The binder covered a largely helical surface near the N-terminus of uracil-DNA glycosylase, the repair enzyme that removes uracil from DNA. Aromatic and aliphatic side chains lay exposed there among lysines and other polar residues. All structures and effects on binding described here were computed by prediction, not measured.

Target sequence: MLKKYINFHWNLLLKNEYHKPYFIKLLKTLKIEYNRFTCFPKQENIFSCLKYCSFNKLKVVIIGQDPYYKENQADGLCFSIPDGITLPPSLRNIFTEVNSNFHNNLRPTSGSLIHWAEQGVLLLNSILTVRKDNPLSHKNIGWEFFTDQIIRIISDRKKNIVFLLWGKYAQKKISLINFNHNHYVLKTSHPSPFSAHMGFFGSKHFEKTNNFLKKIGKETIFWC

Starting binder sequence: MDSIEEIIEKFLKLLKKPVEELTEKEIEDMVEYISIIKEAKDNGYKFSGEDYLTILAFIFMMSI

Backbone model:
């Protein structure tokens, strides 16, 4: 029941998108895609990043590009995977940096980031669905307009939100952030093995986030 | 006992209010209304009018 009301609040905030032509086309396209192909995440999980992260508790936004495209990976939160699934390389690098920030040597037992979301971390992919084995297959079907509006709503209605922008794709979203609201924007390279050594390791984004939250009198995130 | 048409009307009336003006009770009512509306849709009720697309979007976004 709590997730139902969290999700309904997001629905109310987003209601003005529902009559726009791009959104109508998006829903029609998704119906066809999910009927014709294997798509991820499962339909009930498409909006899990919103369902677990209440707008009222929101503290941090992490932006991804599109979901994992293999079976049993995408769970509706960027970078997150279900319990029992092998950690993808980018997520392994994220946990390495978390450990470094808090001087831990913890071996991760799960790749699920639901507990981050429940603490107010919005784990938002710009594209919320993908066709199996076809990365970026749902690019330009309308998702980007919708998820950009989510970012604008947060930026305009909230103050003191931390935005973690990892890599050039996420950093393009800077133009959506209203700098009159004391948002804290942190930029570094993407956590993928290709780029993590270019700045993601040693960025201290998790520590810096918690320091900012302490400074403004908010409860910190338990990242471990 | 409200008809499905009356429930739709109540939902749409509340939907016109700014989010910040809705009370907790009104939000609880809207969640109940959309659940009833979804059940009616699943049982073959045929919506009409321009507000139908908004109701479908709410149902889809709720993943009901």
């Amino acid at each position: 029941m709590l997730k139902k009301y969290i999700n309904f609040h997001w629905n109310l905030l987003l209601k003005n998108e529902y009559h726009k032509p791009y959104f109508i086309k998006l829903l029609k396209t998704l119906k066809i895609e999910y009927n014709r192909f294997t798509c991820f995440p499962k339909q009930e999980n498409i909006f899990s990043c919103l369902k677990y992260c209440s707008f009222n508790k929101l503290k941090v936004v992490i932006i991804g590009q599109d979901p994992y495209y293999k079976e049993n990976q995408a769970d509706g939160l960027c970078f997150s995977i279900p319990d029992g699934i092998t950690l993808p390389p980018s997520l392994r690098n994220i946990f390495t940096e978390v450990n470094s920030n808090f001087h831990n040597n913890l071996r991760p037992t799960s790749g699920s980031l639901i507990h981050w979301a429940e603490q107010g971390v919005l784990l938002l992919n710009s594209i919320l669905t993908v066709r199996k084995d076809n990365p970026l297959s749902h690019k330009n079907i309308g998702w980007e307009f919708f998820t950009d509006q989510i970012i604008r709503i947060i930026s305009d209605r909230k103050k003191n939100i931390v935005f973690l922008l990892w890599g050039k794709y996420a950093q393009k979203k800077i133009s959506l952030i209203n700098f009159n609201h004391n948002h804290y924007v942190l930029k570094t390279s993407h956590p993928s093995p290709f780029s993590a050594h270019m700045g993601f390791f040693g960025s201290k984004h998790f520590e810096k986030t918690n320091n900012f939250l302490k400074k403004i009198g908010k409860e910190t995130i338990f990242w471990c | 006992m409200d008809s499905i048409e009356e429930i739709i009307e109540k939902f749409l009336k509340l939907l016109k209010k700014p989010v910040e003006e809705l009370t907790e009770k009104e939000i609880e009512d809207m969640v109940e209304y959309i659940s009833i509306i979804k059940e009616a849709k699943d049982n073959g009720y045929k919506f009409s009018g321009e507000d139908y697309l908004t109701i479908l979007a709410f149902i889809f976004m709720m993943s009901i």

The 64-residue binder met the target mainly through its second and third helices. Each mutant was built on and compared with the baseline, the best design up to that point.

The first mutant changed methionine 61 to isoleucine and serine 63 to proline in the binder's third helix. Met61 had packed against target Asn11, Tyr18, Phe47 and Phe146 and made a backbone hydrogen bond to Asn7, while Ser63 had touched target Glu44. In the prediction, the pair seemed to hurt binding badly. Ile61 kept the packing partners but lost the hydrogen bond, and Pro63 only grazed Asn7. A β-branched residue and a proline may both have strained the end of the helix, though their effects could not be separated.

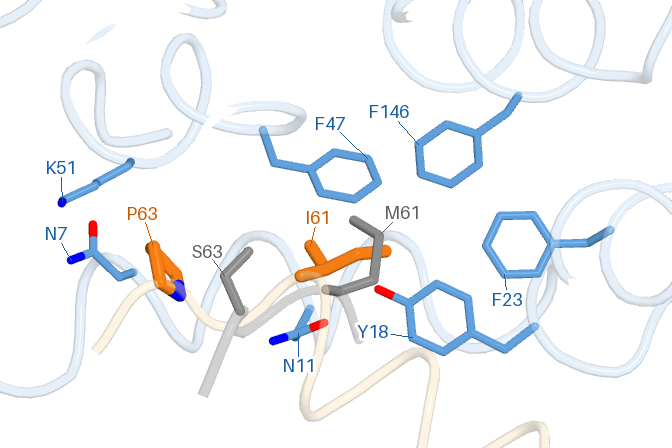
Methionine 61 to isoleucine and serine 63 to proline near target Asn7, Asn11, Tyr18 and Phe47, with old side chains gray, new ones orange and target residues blue. Here and below, any dashes link polar atoms that lie close in one sampled model; the text counts only contacts that most of the models share.

Alanine 57 to glycine and phenylalanine 58 to methionine came next, in the same helix. Ala57 had rested on target Tyr18, and Phe58 on target Phe8, Asn11, Leu12, Lys15 and Tyr18. This mutant was predicted to outperform the baseline, and both substitutions were carried forward. Gly57 hardly reached Tyr18. Met58 kept the old partners except Lys15 and added a backbone hydrogen bond to Asn11, while binder Leu53 gained contact with target His19. Slimmer side chains may have let the helix settle more comfortably, but neither substitution was tested alone.

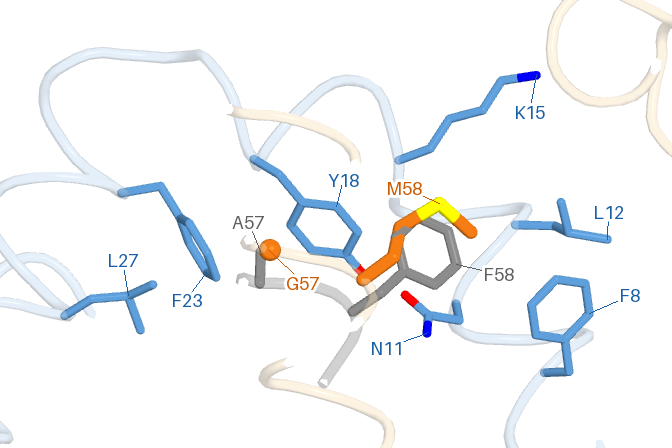
Alanine 57 to glycine and phenylalanine 58 to methionine, with target Phe8, Asn11, Leu12, Lys15 and Tyr18.

Methionine 30 to glutamine, in the second helix, was paired with the reversion of methionine 58 to phenylalanine. Both methionines had packed on target Phe8 and Leu12, and Met58 also on Asn11 and Tyr18. The modelled complex seemed more loosely bound. Gln30 lost Leu12, whereas Phe58 regained Lys15 and kept the hydrogen bond to Asn11, so that bond did not require methionine. A polar amide probably suited the hydrophobic patch poorly, although the returning ring may also have contributed.

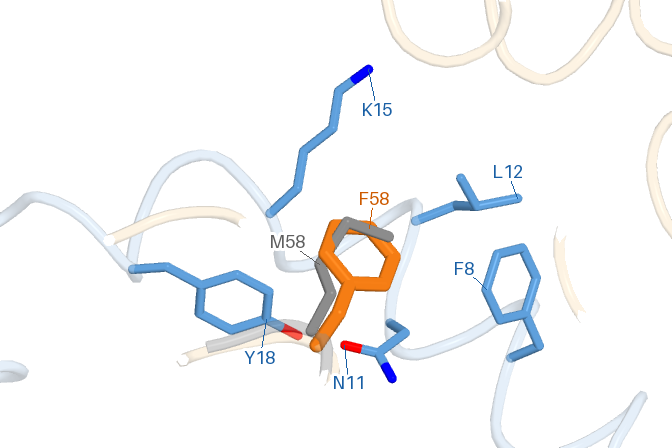
Methionine 58 to phenylalanine among target Phe8, Asn11, Leu12, Lys15 and Tyr18.

Serine 35 to leucine altered a second-helix position that had no consistent contact with the target. Predicted affinity was essentially unaltered, and the baseline kept its serine. Leu35 only brushed target Lys4, apparently too far out on the rim to bury much of its hydrophobic surface.

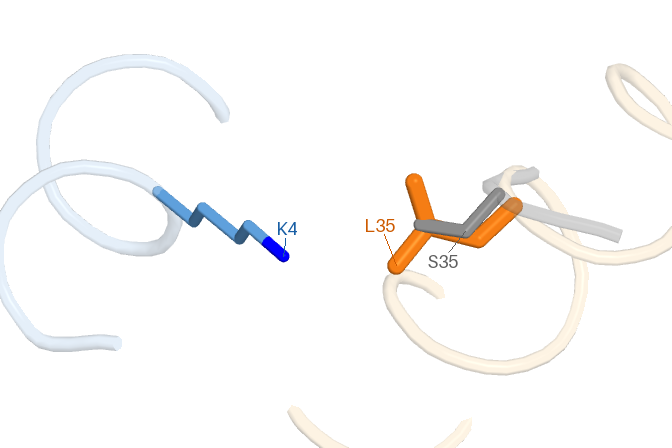
Serine 35 to leucine beside target Lys4.

Another mutant combined phenylalanine 60 to isoleucine with methionine 61 to leucine. Phe60 had packed on target Leu27 and Phe47, and Met61 on target Asn11, Tyr18, Phe47 and Phe146. Here the substitutions lowered predicted binding. Ile60 lost Phe47, and Leu61 lost Asn11 and Phe146. Both replacements were hydrophobic, which suggested that this region also needed the reach and shape of the original side chains.

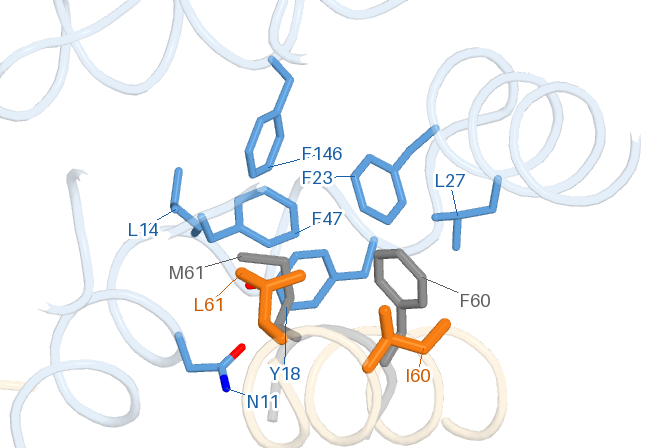
Phenylalanine 60 to isoleucine and methionine 61 to leucine, with target Asn11, Tyr18, Leu27, Phe47 and Phe146.

Valine 31 to alanine shortened a second-helix residue that had lain against target Lys4 and Phe8. In the model, this seemed to hurt binding. Ala31 still met Phe8 but no longer reached Lys4. Binder Ile34 picked up Phe8, while binder Leu53 lost target Ile24. Removing valine's methyl groups probably left the packing less complete.

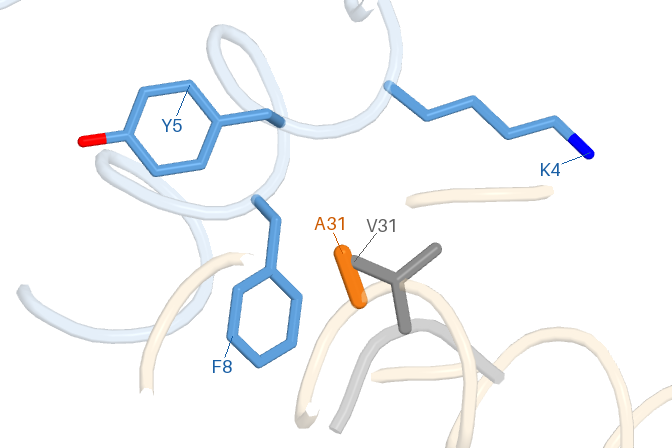
Valine 31 to alanine near target Lys4, Tyr5 and Phe8.

Glutamate 20 to glutamine, in the loop after the first helix, came with methionine 30 to leucine. Glu20 had formed a salt bridge with target Arg157, and Met30 had covered target Phe8 and Leu12. The mutant was predicted to underperform the baseline. Neutral Gln20 made no lasting contact. Leu30 retained both partners, although binder Phe11 lost Phe8 and Ile34 gained it. The missing charge pair was a plausible cause, but repacking around Leu30 could not be excluded.

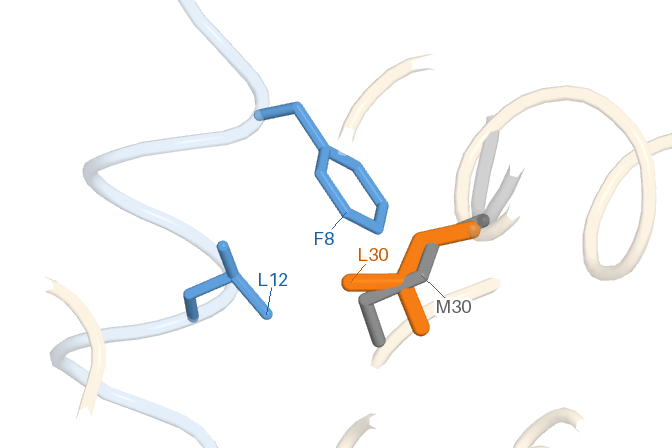
Methionine 30 to leucine against target Phe8 and Leu12.

Threonine 54 to tyrosine and methionine 61 to threonine were made together in the third helix. Thr54 had only skimmed target Lys15, Tyr18 and His19, while Met61 had sat among target Asn11, Tyr18, Phe47 and Phe146. The predicted complex seemed far more loosely bound. Tyr54 packed on Lys15 and His19 and hydrogen-bonded to the latter. Thr61 formed hydrogen bonds with Asn7, Asn11 and Tyr18 but lost Phe146, and binder Met58 lost its bond to Asn11. The new polar contacts probably could not make up for a short side chain in an aromatic pocket, and the bulk at 54 may have added to the cost.

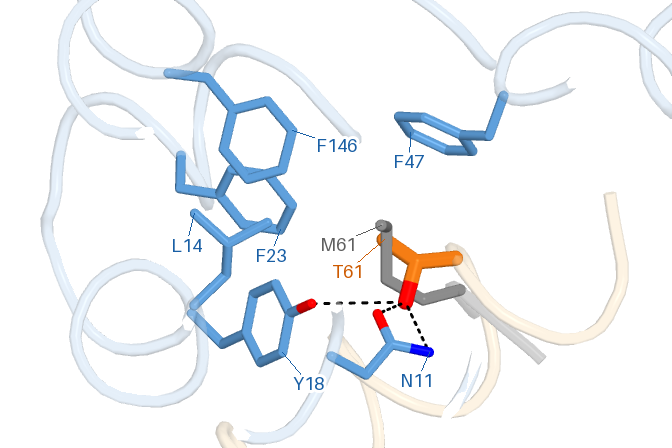
Methionine 61 to threonine, with target Asn11, Tyr18, Phe47 and Phe146.

Methionine 58 to tyrosine replaced the residue lying among target Phe8, Asn11, Leu12 and Tyr18. Predicted affinity was severely compromised. The model found no reliable placement for the binder, so no new contacts could be read. Since phenylalanine had been accommodated here, the extra hydroxyl may have lacked room or a hydrogen-bonding partner.

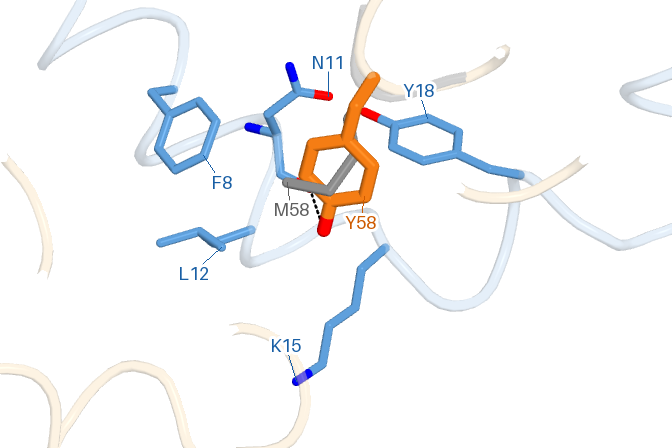
Methionine 58 to tyrosine, with target Phe8, Asn11, Leu12, Lys15 and Tyr18.

Phenylalanine 60 to glutamine exchanged the ring that had packed on target Leu27 and Phe47 for an amide. Here the substitution sharply lowered predicted binding. Gln60 lost Phe47 and scarcely met Leu27, and further up the helix binder Leu53 lost target His19 and Ile24. The ring therefore appeared to be a hydrophobic anchor that helped seat the third helix.

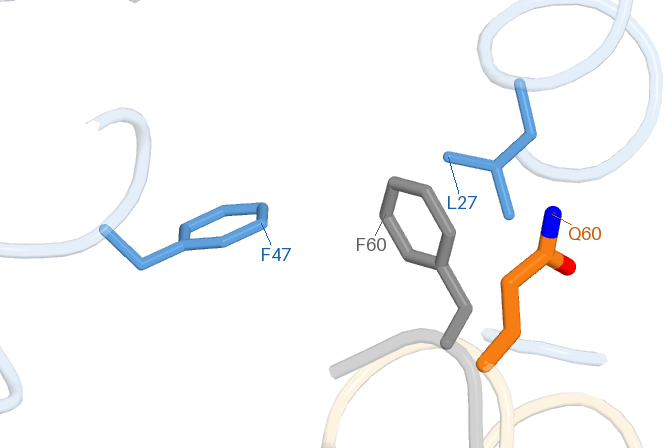
Phenylalanine 60 to glutamine beside target Leu27 and Phe47.

Threonine 54 to leucine enlarged the residue that had lightly touched target Lys15, Tyr18 and His19. The prediction suggested that this hurt binding. Leu54 packed on Lys15 and Tyr18, but neighboring Leu53 lost target His19. The larger side chain may have gained its contacts by nudging the helix out of position.

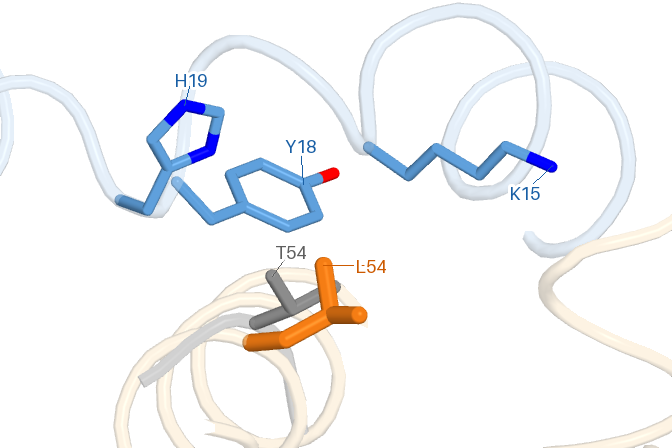
Threonine 54 to leucine near target Lys15, Tyr18 and His19.

Threonine 54 to methionine put a more flexible side chain at the same loose contact with target Lys15, Tyr18 and His19. This mutant was predicted to fall short of the baseline. Met54 packed only on Lys15, and nothing shifted elsewhere, so the contacts did not explain the drop. Taken with the leucine result, it suggested that this partly polar edge did not reward hydrophobic bulk.

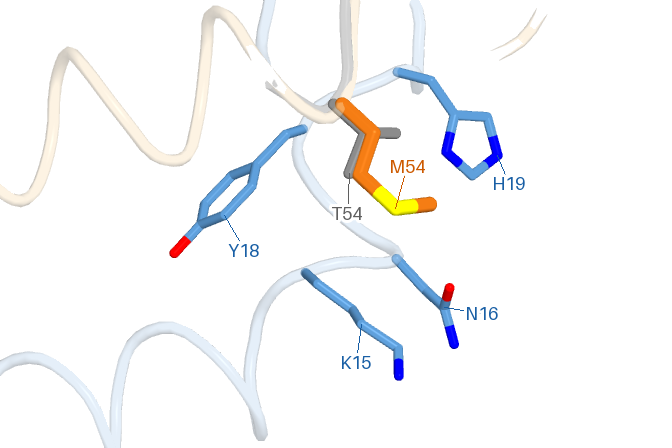
Threonine 54 to methionine near target Lys15, Asn16, Tyr18 and His19.

Threonine 54 to glycine was combined with methionine 58 to phenylalanine. Thr54 had grazed target Lys15, Tyr18 and His19, and Met58 had packed on target Phe8, Asn11, Leu12 and Tyr18. The modelled complex seemed much more loosely bound. Gly54 stayed faintly in touch with Tyr18 and His19, and Phe58 reproduced the methionine's contacts, leaving the size of the loss unexplained. A glycine so close to Gly57 may have destabilized the helix, or the ring may have fitted less well.

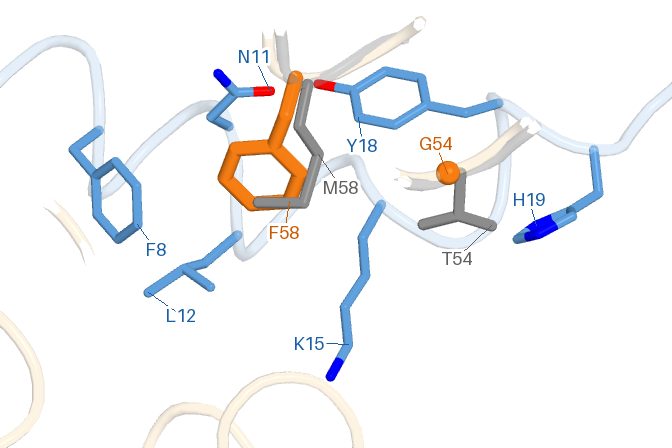
Threonine 54 to glycine and methionine 58 to phenylalanine, with target Phe8, Asn11, Leu12, Tyr18 and His19.

Isoleucine 64 to asparagine changed the binder's C-terminal residue, which had packed on target Ile46 and Phe47 just beyond the third helix. Predicted affinity improved, and this mutant became the baseline. Asn64 kept both partners and added Gln43. It also formed backbone-to-backbone hydrogen bonds with Ile46 and Phe47, and a backbone hydrogen bond to Lys51. A polar residue may have let the chain end lie where its main chain could engage the target.

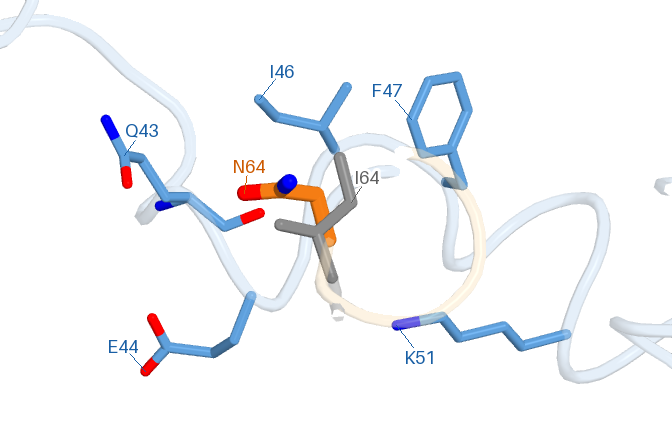
Isoleucine 64 to asparagine among target Gln43, Ile46, Phe47 and Lys51.

Phenylalanine 60 to isoleucine was then paired with asparagine 64 to histidine. Phe60 had rested on target Leu27 and Phe47, and Asn64 had engaged target Gln43, Ile46, Phe47 and Lys51. Here the pair reduced predicted binding. Ile60 again lost Phe47, and binder Met61 lost target Asn11. His64 kept Gln43, Phe47 and Lys51 but gave up Ile46 and the backbone-to-backbone bonds. The missing ring at 60 was a likely contributor, though histidine's share was unknown.

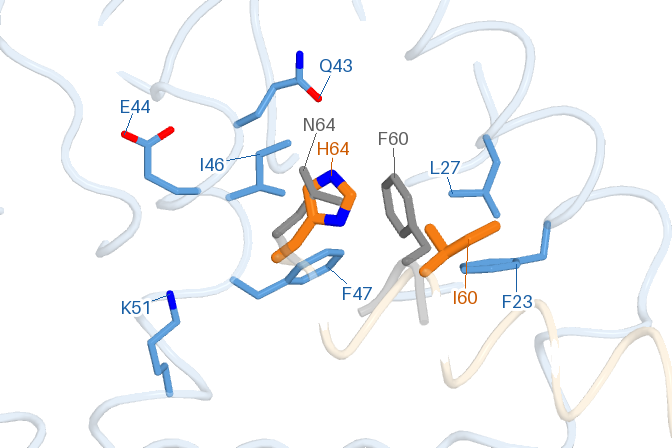
Phenylalanine 60 to isoleucine and asparagine 64 to histidine, with target Leu27, Gln43, Ile46, Phe47 and Lys51.

Asparagine 64 to lysine replaced the terminal contact with target Gln43, Ile46, Phe47 and Lys51 on its own. This seemed not to matter for predicted binding, and asparagine was retained. Lys64 lost Ile46 and the backbone-to-backbone bonds, but hydrogen-bonded to Gln43, packed on Gln43 and Phe47, and kept the bond to Lys51. The terminus apparently had more than one workable polar arrangement.

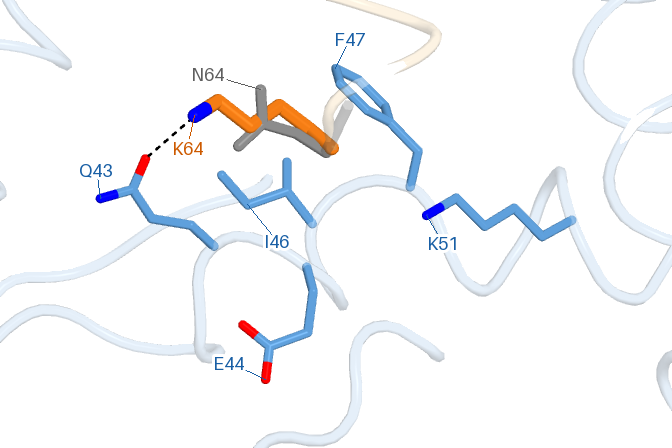
Asparagine 64 to lysine among target Gln43, Ile46, Phe47 and Lys51.

Leucine 53 to phenylalanine and phenylalanine 60 to leucine swapped side chains along the third helix. Leu53 had packed on target His19 and Ile24, and Phe60 on target Leu27 and Phe47. The mutant was predicted to underperform the baseline by a wide margin. Phe53 found no new partners, Leu60 lost Phe47 and only brushed Leu27, and binder Asn64 lost its backbone-to-backbone bonds. Removing the ring at 60 probably loosened the end of the helix, although Phe53 may have carried its own cost.

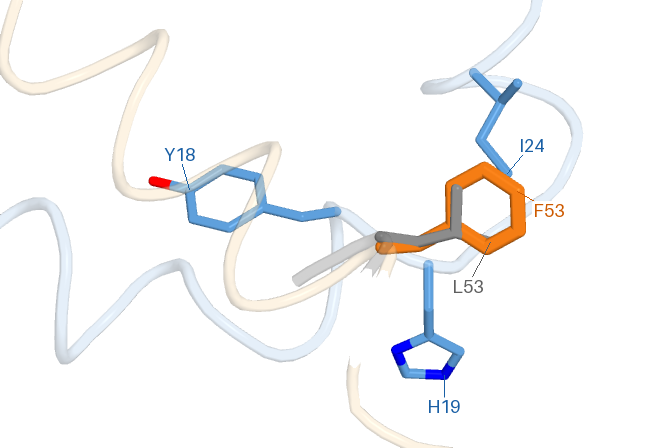
Leucine 53 to phenylalanine near target Tyr18, His19 and Ile24.

The best design overall carried alanine 57 to glycine, phenylalanine 58 to methionine and isoleucine 64 to asparagine. It was predicted to bind far better than the starting design, with a confidently modelled interface.

Final binder sequence: MDSIEEIIEKFLKLLKKPVEELTEKEIEDMVEYISIIKEAKDNGYKFSGEDYLTILGMIFMMSN

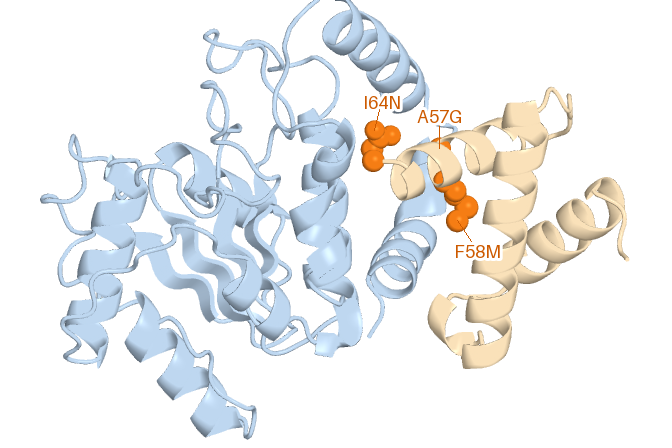
The final complex, with the target pale blue, the binder pale orange and side chains that differ from the start as orange spheres.

The predictions favored a well-fitted hydrophobic center with polar edges. On the binder's third helix, that meant an aromatic Phe60 against target Leu27 and Phe47, a long, unbranched Met61 reaching target Tyr18, Phe47 and Phe146, and a flexible Met58, together with Gly57, over target Phe8, Asn11, Leu12 and Tyr18. The favored design also kept Met30 and Val31 on target Phe8, Leu53 on target His19 and Ile24, and acidic Glu20 opposite target Arg157, although Met30, Leu53, Glu20 and Met61 were only ever changed alongside other residues. At position 64, polar asparagine or lysine suited target Gln43 and Lys51.

The predictions argued against tyrosine at 58, glutamine at 60, alanine at 31 and larger hydrophobic residues in place of Thr54. They also disfavored every combination that replaced Phe60 or Met61, including the one with proline at 63, and showed no benefit from leucine on the rim at 35.